# Designing a minibinder against TusB

The target is the sulfurtransferase complex subunit TusB from Oceanospirillales.

Target sequence: MTTLHLILASSASGIAALPELTAPGDAILLASDGCYLFPEIPDSVPCYVLSQDAAVRGLSYPQDVRLIQDEEWLNLTLSFDNQVSWL

Starting binder sequence: SEEMIRELVREKLPDASGPEAEAAFEAMYDQLSRLDSTLREVMAKEGVDDEEEIEAALRRILKKFPIVN

Predicted complex (target, then binder):
Amino acid sequence: MTTLHLILASSASGIAALPELTAPGDAILLASDGCYLFPEIPDSVPCYVLSQDAAVRGLSYPQDVRLIQDEEWLNLTLSFDNQVSWL
Amino acid sequence: SEEMIRELVREKLPDASGPEAEAAFEAMYDQLSRLDSTLREVMAKEGVDDEEEIEAALRRILKKFPIVN
């Protein structure tokens, strides 16, 4: 059972449980104000970022972070068993 | 399709009030609206423009969306 974790929260407290609820095979997708929370993301799973959301916020990320377009978000959602939103 | 997306967001979010609940609703609504727009573009490329078929596809995708808060 694999989960795509969509991070929409605007503060670290909204994702405090994220390390406890992520498992091998999961992935993180940062979107909206969640793009600011990259420092709080556990490094044990792949991290994706919606490119438009990061660009309008002026944010940059290390090379191992994948910036994706909305179409790839749809593909990611279909490739995981679940998607869970963190608000 | 805006009304459908609002109904889907209500189903996924806890029934709560206040500024935090309103912000959560708007964030989820915005993200689902973007997913809906993207799905419609992809399905149009495959020759699917039937509104009922598109909405059914979106509902199948969103059944996988439990909310953590």

All structures and effects on binding described here are inferred by computation, not measured.

## The binder's helices and the target's Asp70–Leu78 helix

Trial 1 makes the replacement Ile61→Leu in the binder's third helix, where isoleucine rests against target Leu78. The change is predicted to be neutral, so the starting design remains the current lead. Leu61 reaches target Leu74 as well as Leu78, but binder Thr38 loses Leu74 and binder Lys64 loses target Asp81. The gains and losses may simply cancel.

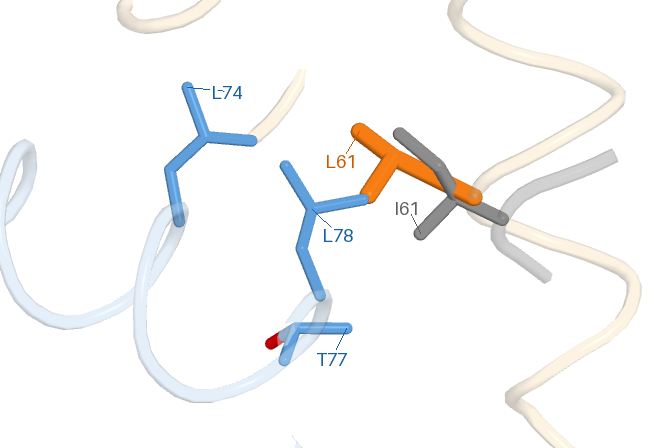
Ile61→Leu beside target Leu74, Thr77 and Leu78, with the old side chain in gray, the new one in orange and target residues in blue. These views use one predicted model apiece and draw its polar contacts as dashes; the description keeps to bonds found in a majority of the models.

Trial 2 tests Arg34→Trp/Val68→Phe. Arg34, in the binder's second helix, forms salt bridges with target Asp53 and Asp70. Val68, in the binder's strand, touches target Val84 and Trp86 and pairs its backbone with Ser85. The variant ranks far worse. It cannot be placed reliably on the target, so its contacts are unknown. Lost charge pairing and crowding by the aromatic rings are both plausible causes.

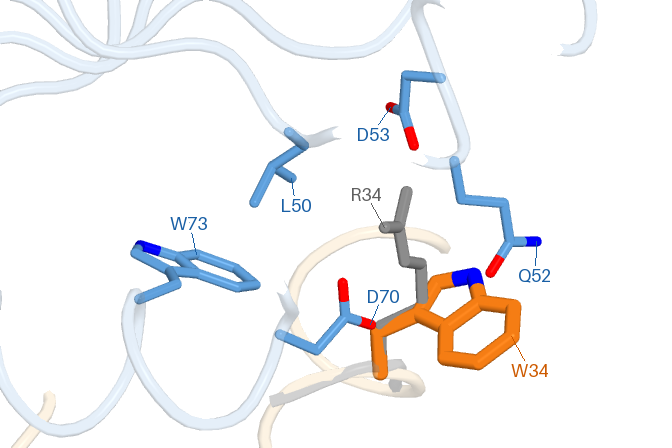
Arg34→Trp, overlaid on the earlier design's pose, near target Asp53, Asp70 and Trp73.

In trial 3, Thr38→Arg/Phe65→Leu alters a threonine lying against target Asp70, Glu71 and Leu74, and a phenylalanine touching target Thr77 and Gln83. The pair is predicted to be deleterious. No dependable binding geometry emerges. Arginine might suit the nearby acids yet fit poorly against Leu74, although its effect cannot be separated from the loss of the ring.

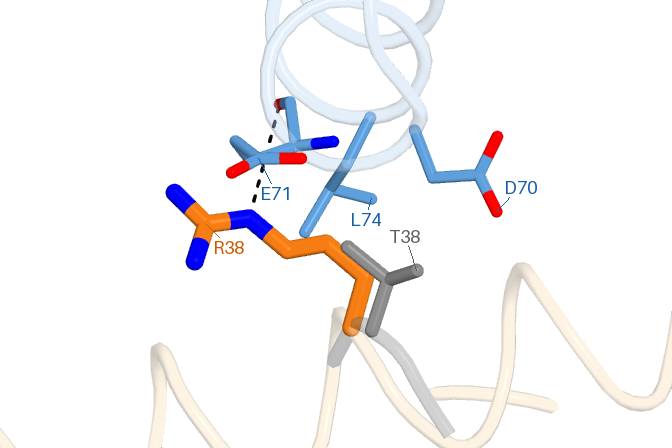
Thr38→Arg with target Asp70, Glu71 and Leu74.

Trial 4, Arg34→Phe/Lys64→Ser, changes the salt-bridging arginine along with a lysine that contacts target Asp81 and Asn82 and shares a backbone hydrogen bond with Gln83. This combination is computed to be unfavorable. Its position on the target is uncertain, but phenylalanine cannot offer the aspartates a positive charge, which may contribute.

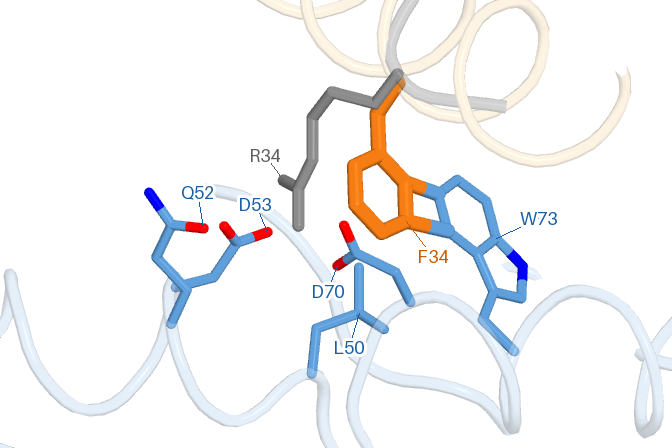
Arg34→Phe among target Leu50, Gln52, Asp53, Asp70 and Trp73.

Trial 5 combines Ala24→Val/Arg34→Gln. The alanine touches target Leu87, while the arginine spans target Asp53 and Asp70. The replacements are predicted to destabilize the complex greatly, and the starting design is kept. Again there is no reliable arrangement to inspect. Aromatic and neutral polar substitutes for Arg34 all accompany poorer outcomes, suggesting that its charge matters, though each comes with a second replacement.

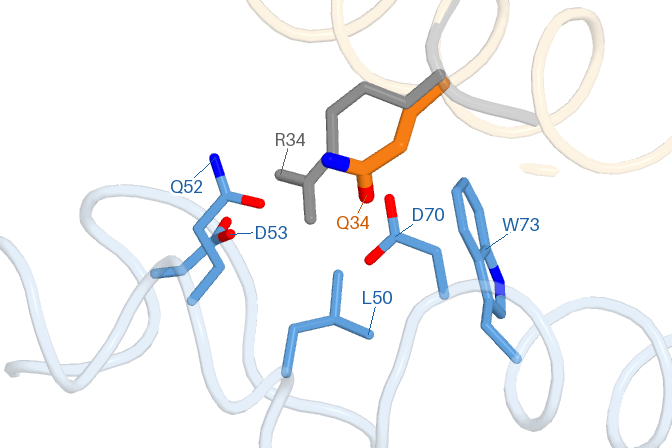
Arg34→Gln, superimposed on the earlier design's pose, near target Asp53, Asp70 and Trp73.

## The second helix and the strand pairing

Trial 6 introduces Lys45→Arg/Pro66→Arg. Lys45 only grazes target Glu71, and Pro66 lies against target Val84 with a backbone hydrogen bond to Ser85. The variant ranks better and becomes the current lead. Arg45 forms a salt bridge with Glu71, while Arg66 keeps proline's contacts and adds a backbone bond to target Gln83. Binder Lys64 and Val68 also gain hydrogen bonds to the target backbone, at Leu78 and Leu87 respectively. Proline lacks an amide hydrogen, so replacing it probably allows fuller strand pairing. Either that or the salt bridge, or both, could account for the gain.

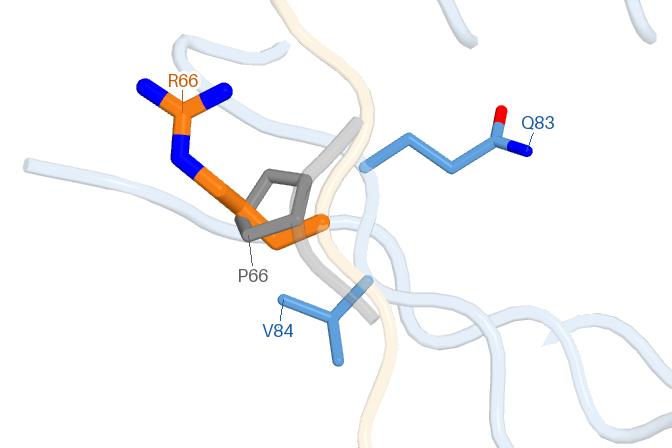
Pro66→Arg next to target Gln83 and Val84.

Trial 7 makes Thr38→Val alone. In the current lead, this threonine contacts target Glu71 and Leu74. The replacement is predicted to stabilize the complex and is carried forward. Val38 holds both contacts and adds target Asp70, while binder Arg34, Ile61 and Lys64 settle against target Trp73, Leu74 and Leu78, respectively. Valine has nearly the shape of threonine, with a methyl in place of the hydroxyl, so it likely suits the nonpolar surface of Leu74 without needing more room.

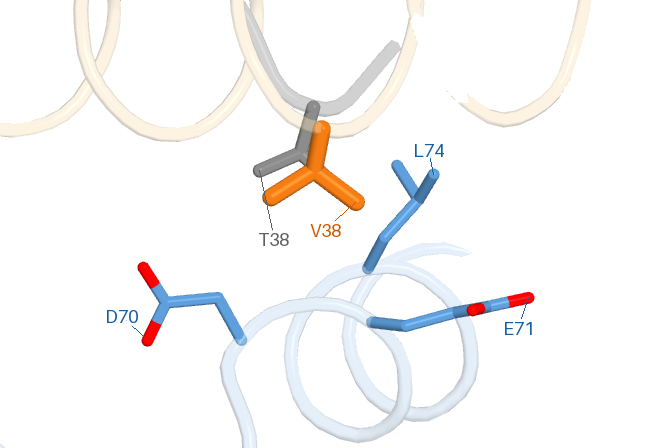
Thr38→Val facing target Asp70, Glu71 and Leu74.

Trial 8 tests Ala27→Val/Phe65→Tyr, where the alanine touches target Leu87 and the phenylalanine touches target Gln83. Together they are computed to be favorable, and both enter the current lead. Val27 now spans target Leu8 and Leu87. Tyr65 keeps Gln83, and also contacts and hydrogen-bonds to target Ser85. Binder Met28 and Val42 gain packing, while Ile61 and Lys64 lose some. Better coverage of the target leucines is a plausible benefit, but this trial isolates neither replacement.

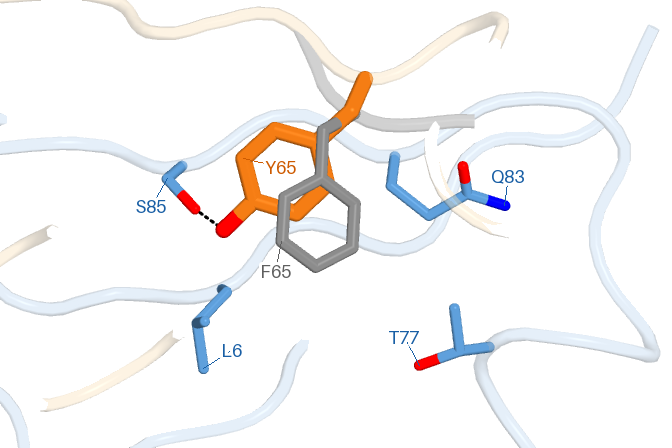
Phe65→Tyr with target Leu6, Thr77, Gln83 and Ser85.

In trial 9, Leu35→Gln/Lys64→Arg changes a leucine seated on target Trp73 and Leu74, and a lysine that touches target Asn82 and bonds to the Gln83 backbone. The result is predicted to be strongly deleterious. Gln35 keeps Trp73 and hydrogen-bonds to target Thr77, but both it and binder Val42 lose Leu74. Arg64 retains the backbone bond and shifts to target Leu78, and binder Tyr65 trades its Ser85 bond for one to Gln83. A polar amide in the hydrophobic patch is a likely cost, though Arg64 may share responsibility.

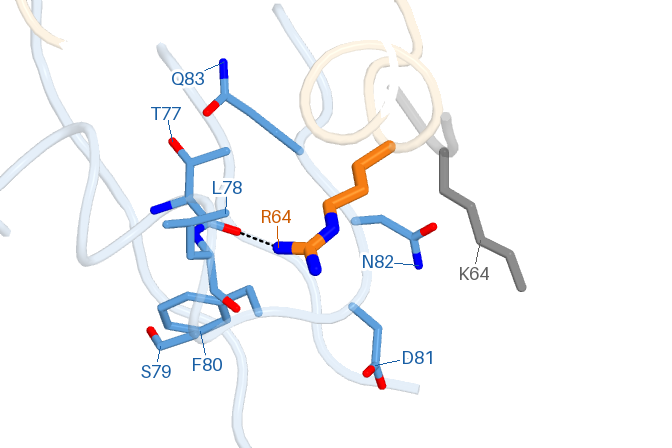
Lys64→Arg alongside the target segment from Thr77 to Gln83.

Trial 10 applies Arg45→Asn/Ile67→His to the arginine paired with target Glu71 and the isoleucine resting on target Leu87. It ranks far worse than the current lead. His67 still touches Leu87, but Asn45 has no lasting target contact, and binder Glu41 now sits close to the like-charged Glu71. Binder Met28, Arg34 and Leu39 each lose some packing, although Lys64 gains hydrogen bonds. Exchanging attraction for repulsion could explain the drop, as could setting a more polar residue against Leu87.

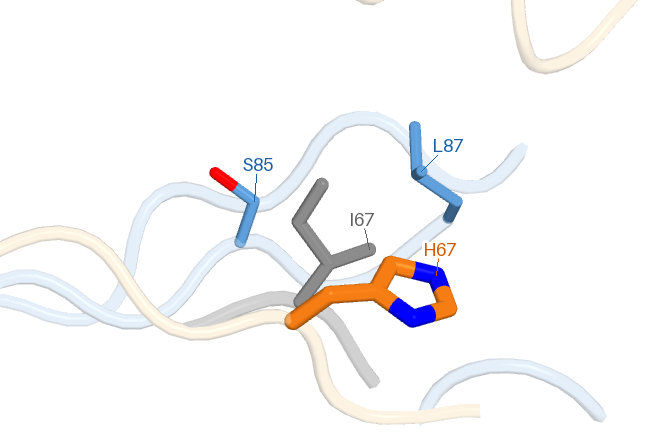
Ile67→His near target Ser85 and Leu87.

## The strand's side chains and an outlying loop

Trial 11, Tyr65→Met, replaces the residue that lies on target Gln83 and Ser85 and hydrogen-bonds to the latter. Methionine is predicted to be beneficial and joins the current lead. It only brushes those target residues. Binder Val68 gains contact with target Val84, while binder Val27, Met28 and Lys64 lose some packing. These contacts do not readily explain the improvement, but the tyrosine's hydrogen bond appears dispensable.

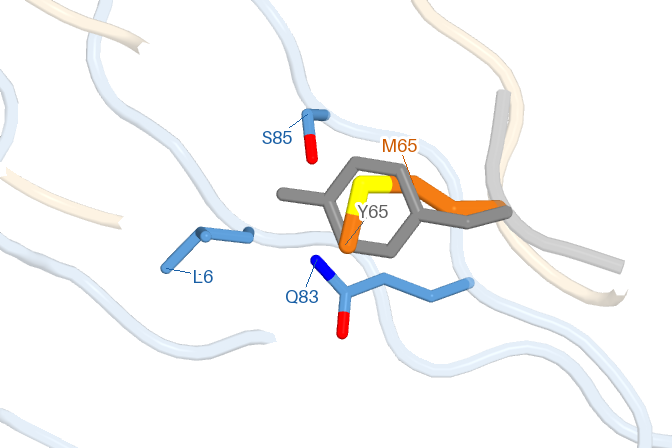
Tyr65→Met beside target Leu6, Gln83 and Ser85.

Trial 12 makes Val68→Ile, at a residue that touches target Val84 and Trp86 and pairs with the backbones of Ser85 and Leu87. The variant ranks about the same, so valine stays. Isoleucine reproduces all these contacts, and its extra carbon seems to find nothing further to cover.

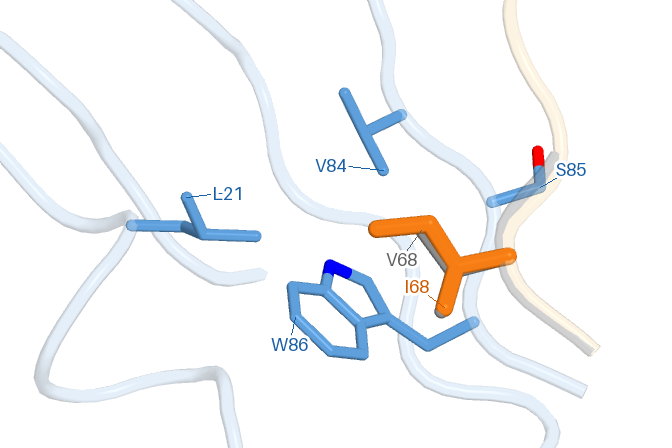
Val68→Ile with target Leu21, Val84, Ser85 and Trp86.

In trial 13, Ala16→Val alters a binder loop residue with no persistent target contact. The effect is predicted to be neutral, and alanine is retained. Valine does not engage the target either, as might be expected this far from the interface.

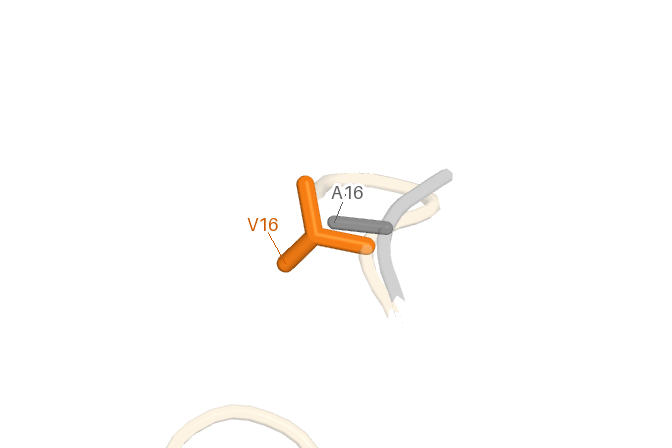
Ala16→Val, with no target residue near enough to be drawn.

Trial 14 shortens a side chain lying on target Leu87 through Ile67→Val. It ranks level with the current lead and is not adopted. Val67 still reaches Leu87, and binder Met65 sits more firmly on target Gln83. The smaller branched side chain appears sufficient here.

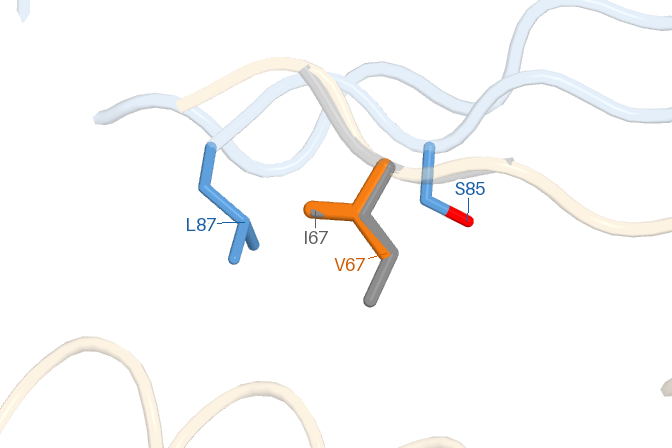
Ile67→Val next to target Ser85 and Leu87.

## The contacts around target Leu78, Leu8 and Gln83

Trial 15 combines Pro14→Ala/Ile61→Leu. The loop proline has no stable contact with the target, and the isoleucine touches target Leu78. The pair is computed to be unfavorable. Ala14 stays off the interface, while Leu61 spreads across target Leu74, Thr77 and Leu78. Binder Val27, Met28 and Met65 gain contacts, and Asn69 loses target Leu87. The broader packing does not explain the outcome; a looser loop or a poorer fit of leucine in this lead might.

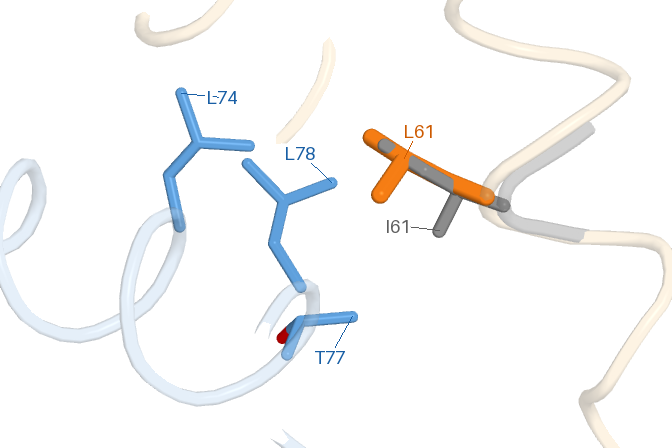
Ile61→Leu against target Leu74, Thr77 and Leu78.

Trial 16 tests Val27→Ile, where valine contacts target Leu8. The replacement is predicted neither to stabilize nor to destabilize the complex, and valine remains. Ile27 likewise touches only Leu8, suggesting that the added bulk is accommodated but unused.

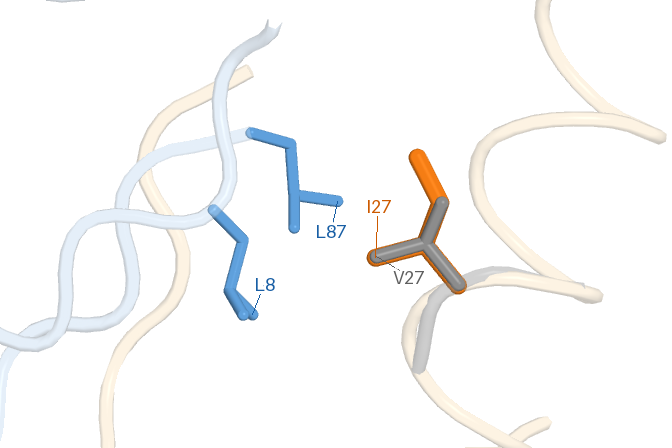
Val27→Ile with target Leu8 and Leu87.

In trial 17, Met65→Asn replaces a side chain in only light contact with target Gln83 and Ser85. The change is predicted to be neutral, leaving methionine in place. Asn65 rests on Gln83 and hydrogen-bonds to Ser85, and binder Lys64 picks up target Thr77. As with tyrosine, a bond from this side chain to Ser85 brings no advantage over methionine, perhaps because water can satisfy the same groups.

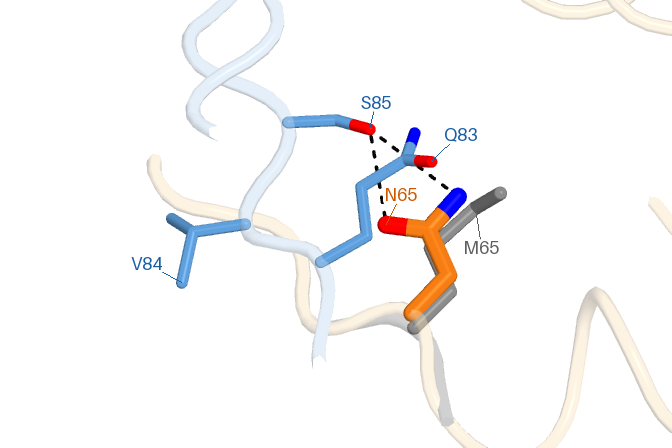
Met65→Asn along target Gln83, Val84 and Ser85.

Trial 18 makes Arg60→Lys/Ile61→Leu in the third helix. Arg60 has no consistent target partner, while Ile61 lies on target Leu78. This variant ranks worse and is set aside. Lys60 also finds no partner, Leu61 touches target Thr77 and Leu78, and binder Met28 regains target Ser85. The contacts reveal no clear cause. Leucine is neutral in the starting design, so either it suits the current lead less well or its companion replacements carry the cost.

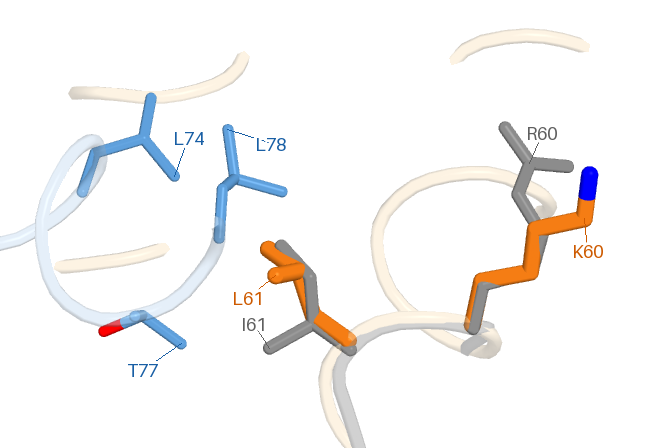
Arg60→Lys/Ile61→Leu near target Leu74, Thr77 and Leu78.

Trial 19 tests Arg66→Gln/Val68→Ile. The backbone of Arg66 pairs with target Gln83 and Ser85, and that of Val68 with Ser85 and Leu87, while the valine side chain meets target Val84 and Trp86. The ranking is essentially unchanged, and the current lead stands. All those contacts persist, and binder Met28 adds one with Ser85. This supports the inference that position 66 contributes mainly through its backbone.

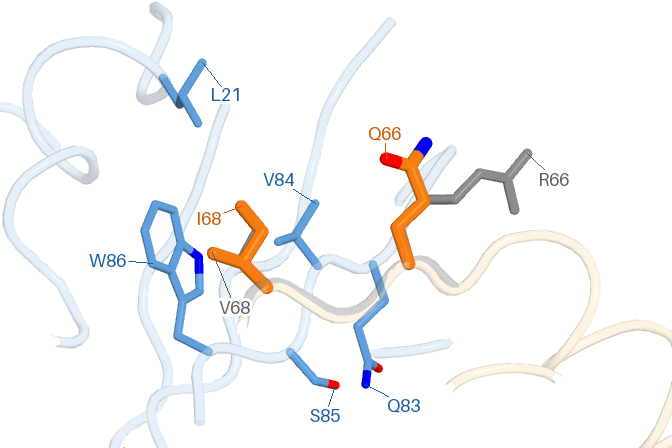
Arg66→Gln/Val68→Ile with target Leu21 and the stretch from Gln83 to Trp86.

## The whole interface

The best design is the lead from trial 11, which carries Ala27→Val/Thr38→Val/Lys45→Arg/Phe65→Met/Pro66→Arg. It ranks far better than the starting design, and its interface is predicted with confidence.

Final binder sequence: SEEMIRELVREKLPDASGPEAEAAFEVMYDQLSRLDSVLREVMAREGVDDEEEIEAALRRILKKMRIVN

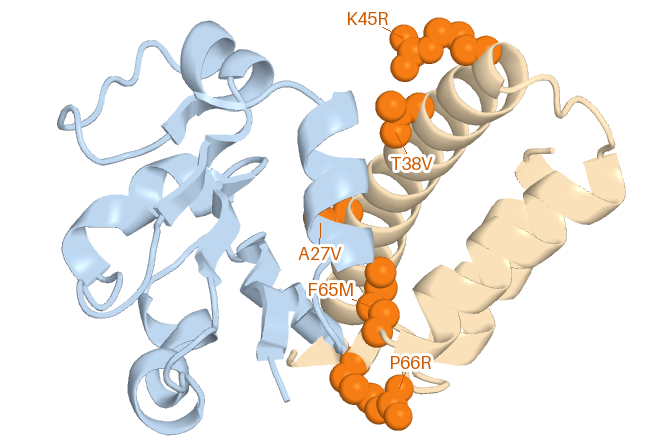
The final complex, with the target in pale blue, the binder in pale orange and side chains that differ from the start as orange spheres.

The predictions favor a binder that covers target Trp73, Leu74 and Leu78 with aliphatic side chains, here Leu35, Val38, Leu39, Val42 and Ile61. Valine at 38 has the most direct support, since it is tested alone. Beside this patch, they favor positive charges facing the target's acids: binder Arg34 for Asp53 and Asp70, and binder Arg45 for Glu71. Valine or isoleucine at binder position 27 joins Gln31 in covering target Leu8.

They also favor backbone pairing of binder positions 64, 66 and 68 with target Gln83, Ser85 and Leu87. Position 66 appears to want a residue that can donate a backbone hydrogen bond, with arginine and glutamine serving similarly. Valine or isoleucine suits 67 and 68, and methionine or asparagine is preferred to tyrosine at 65.

The changes to avoid are inferred from paired replacements: removing the charge at binder position 34 or 45, making 35 or 67 polar, and putting a much larger side chain at 38 or 68. Leucine at 61 brings no predicted gain in any trial despite touching more of the target, so added contacts alone are a poor guide to predicted binding.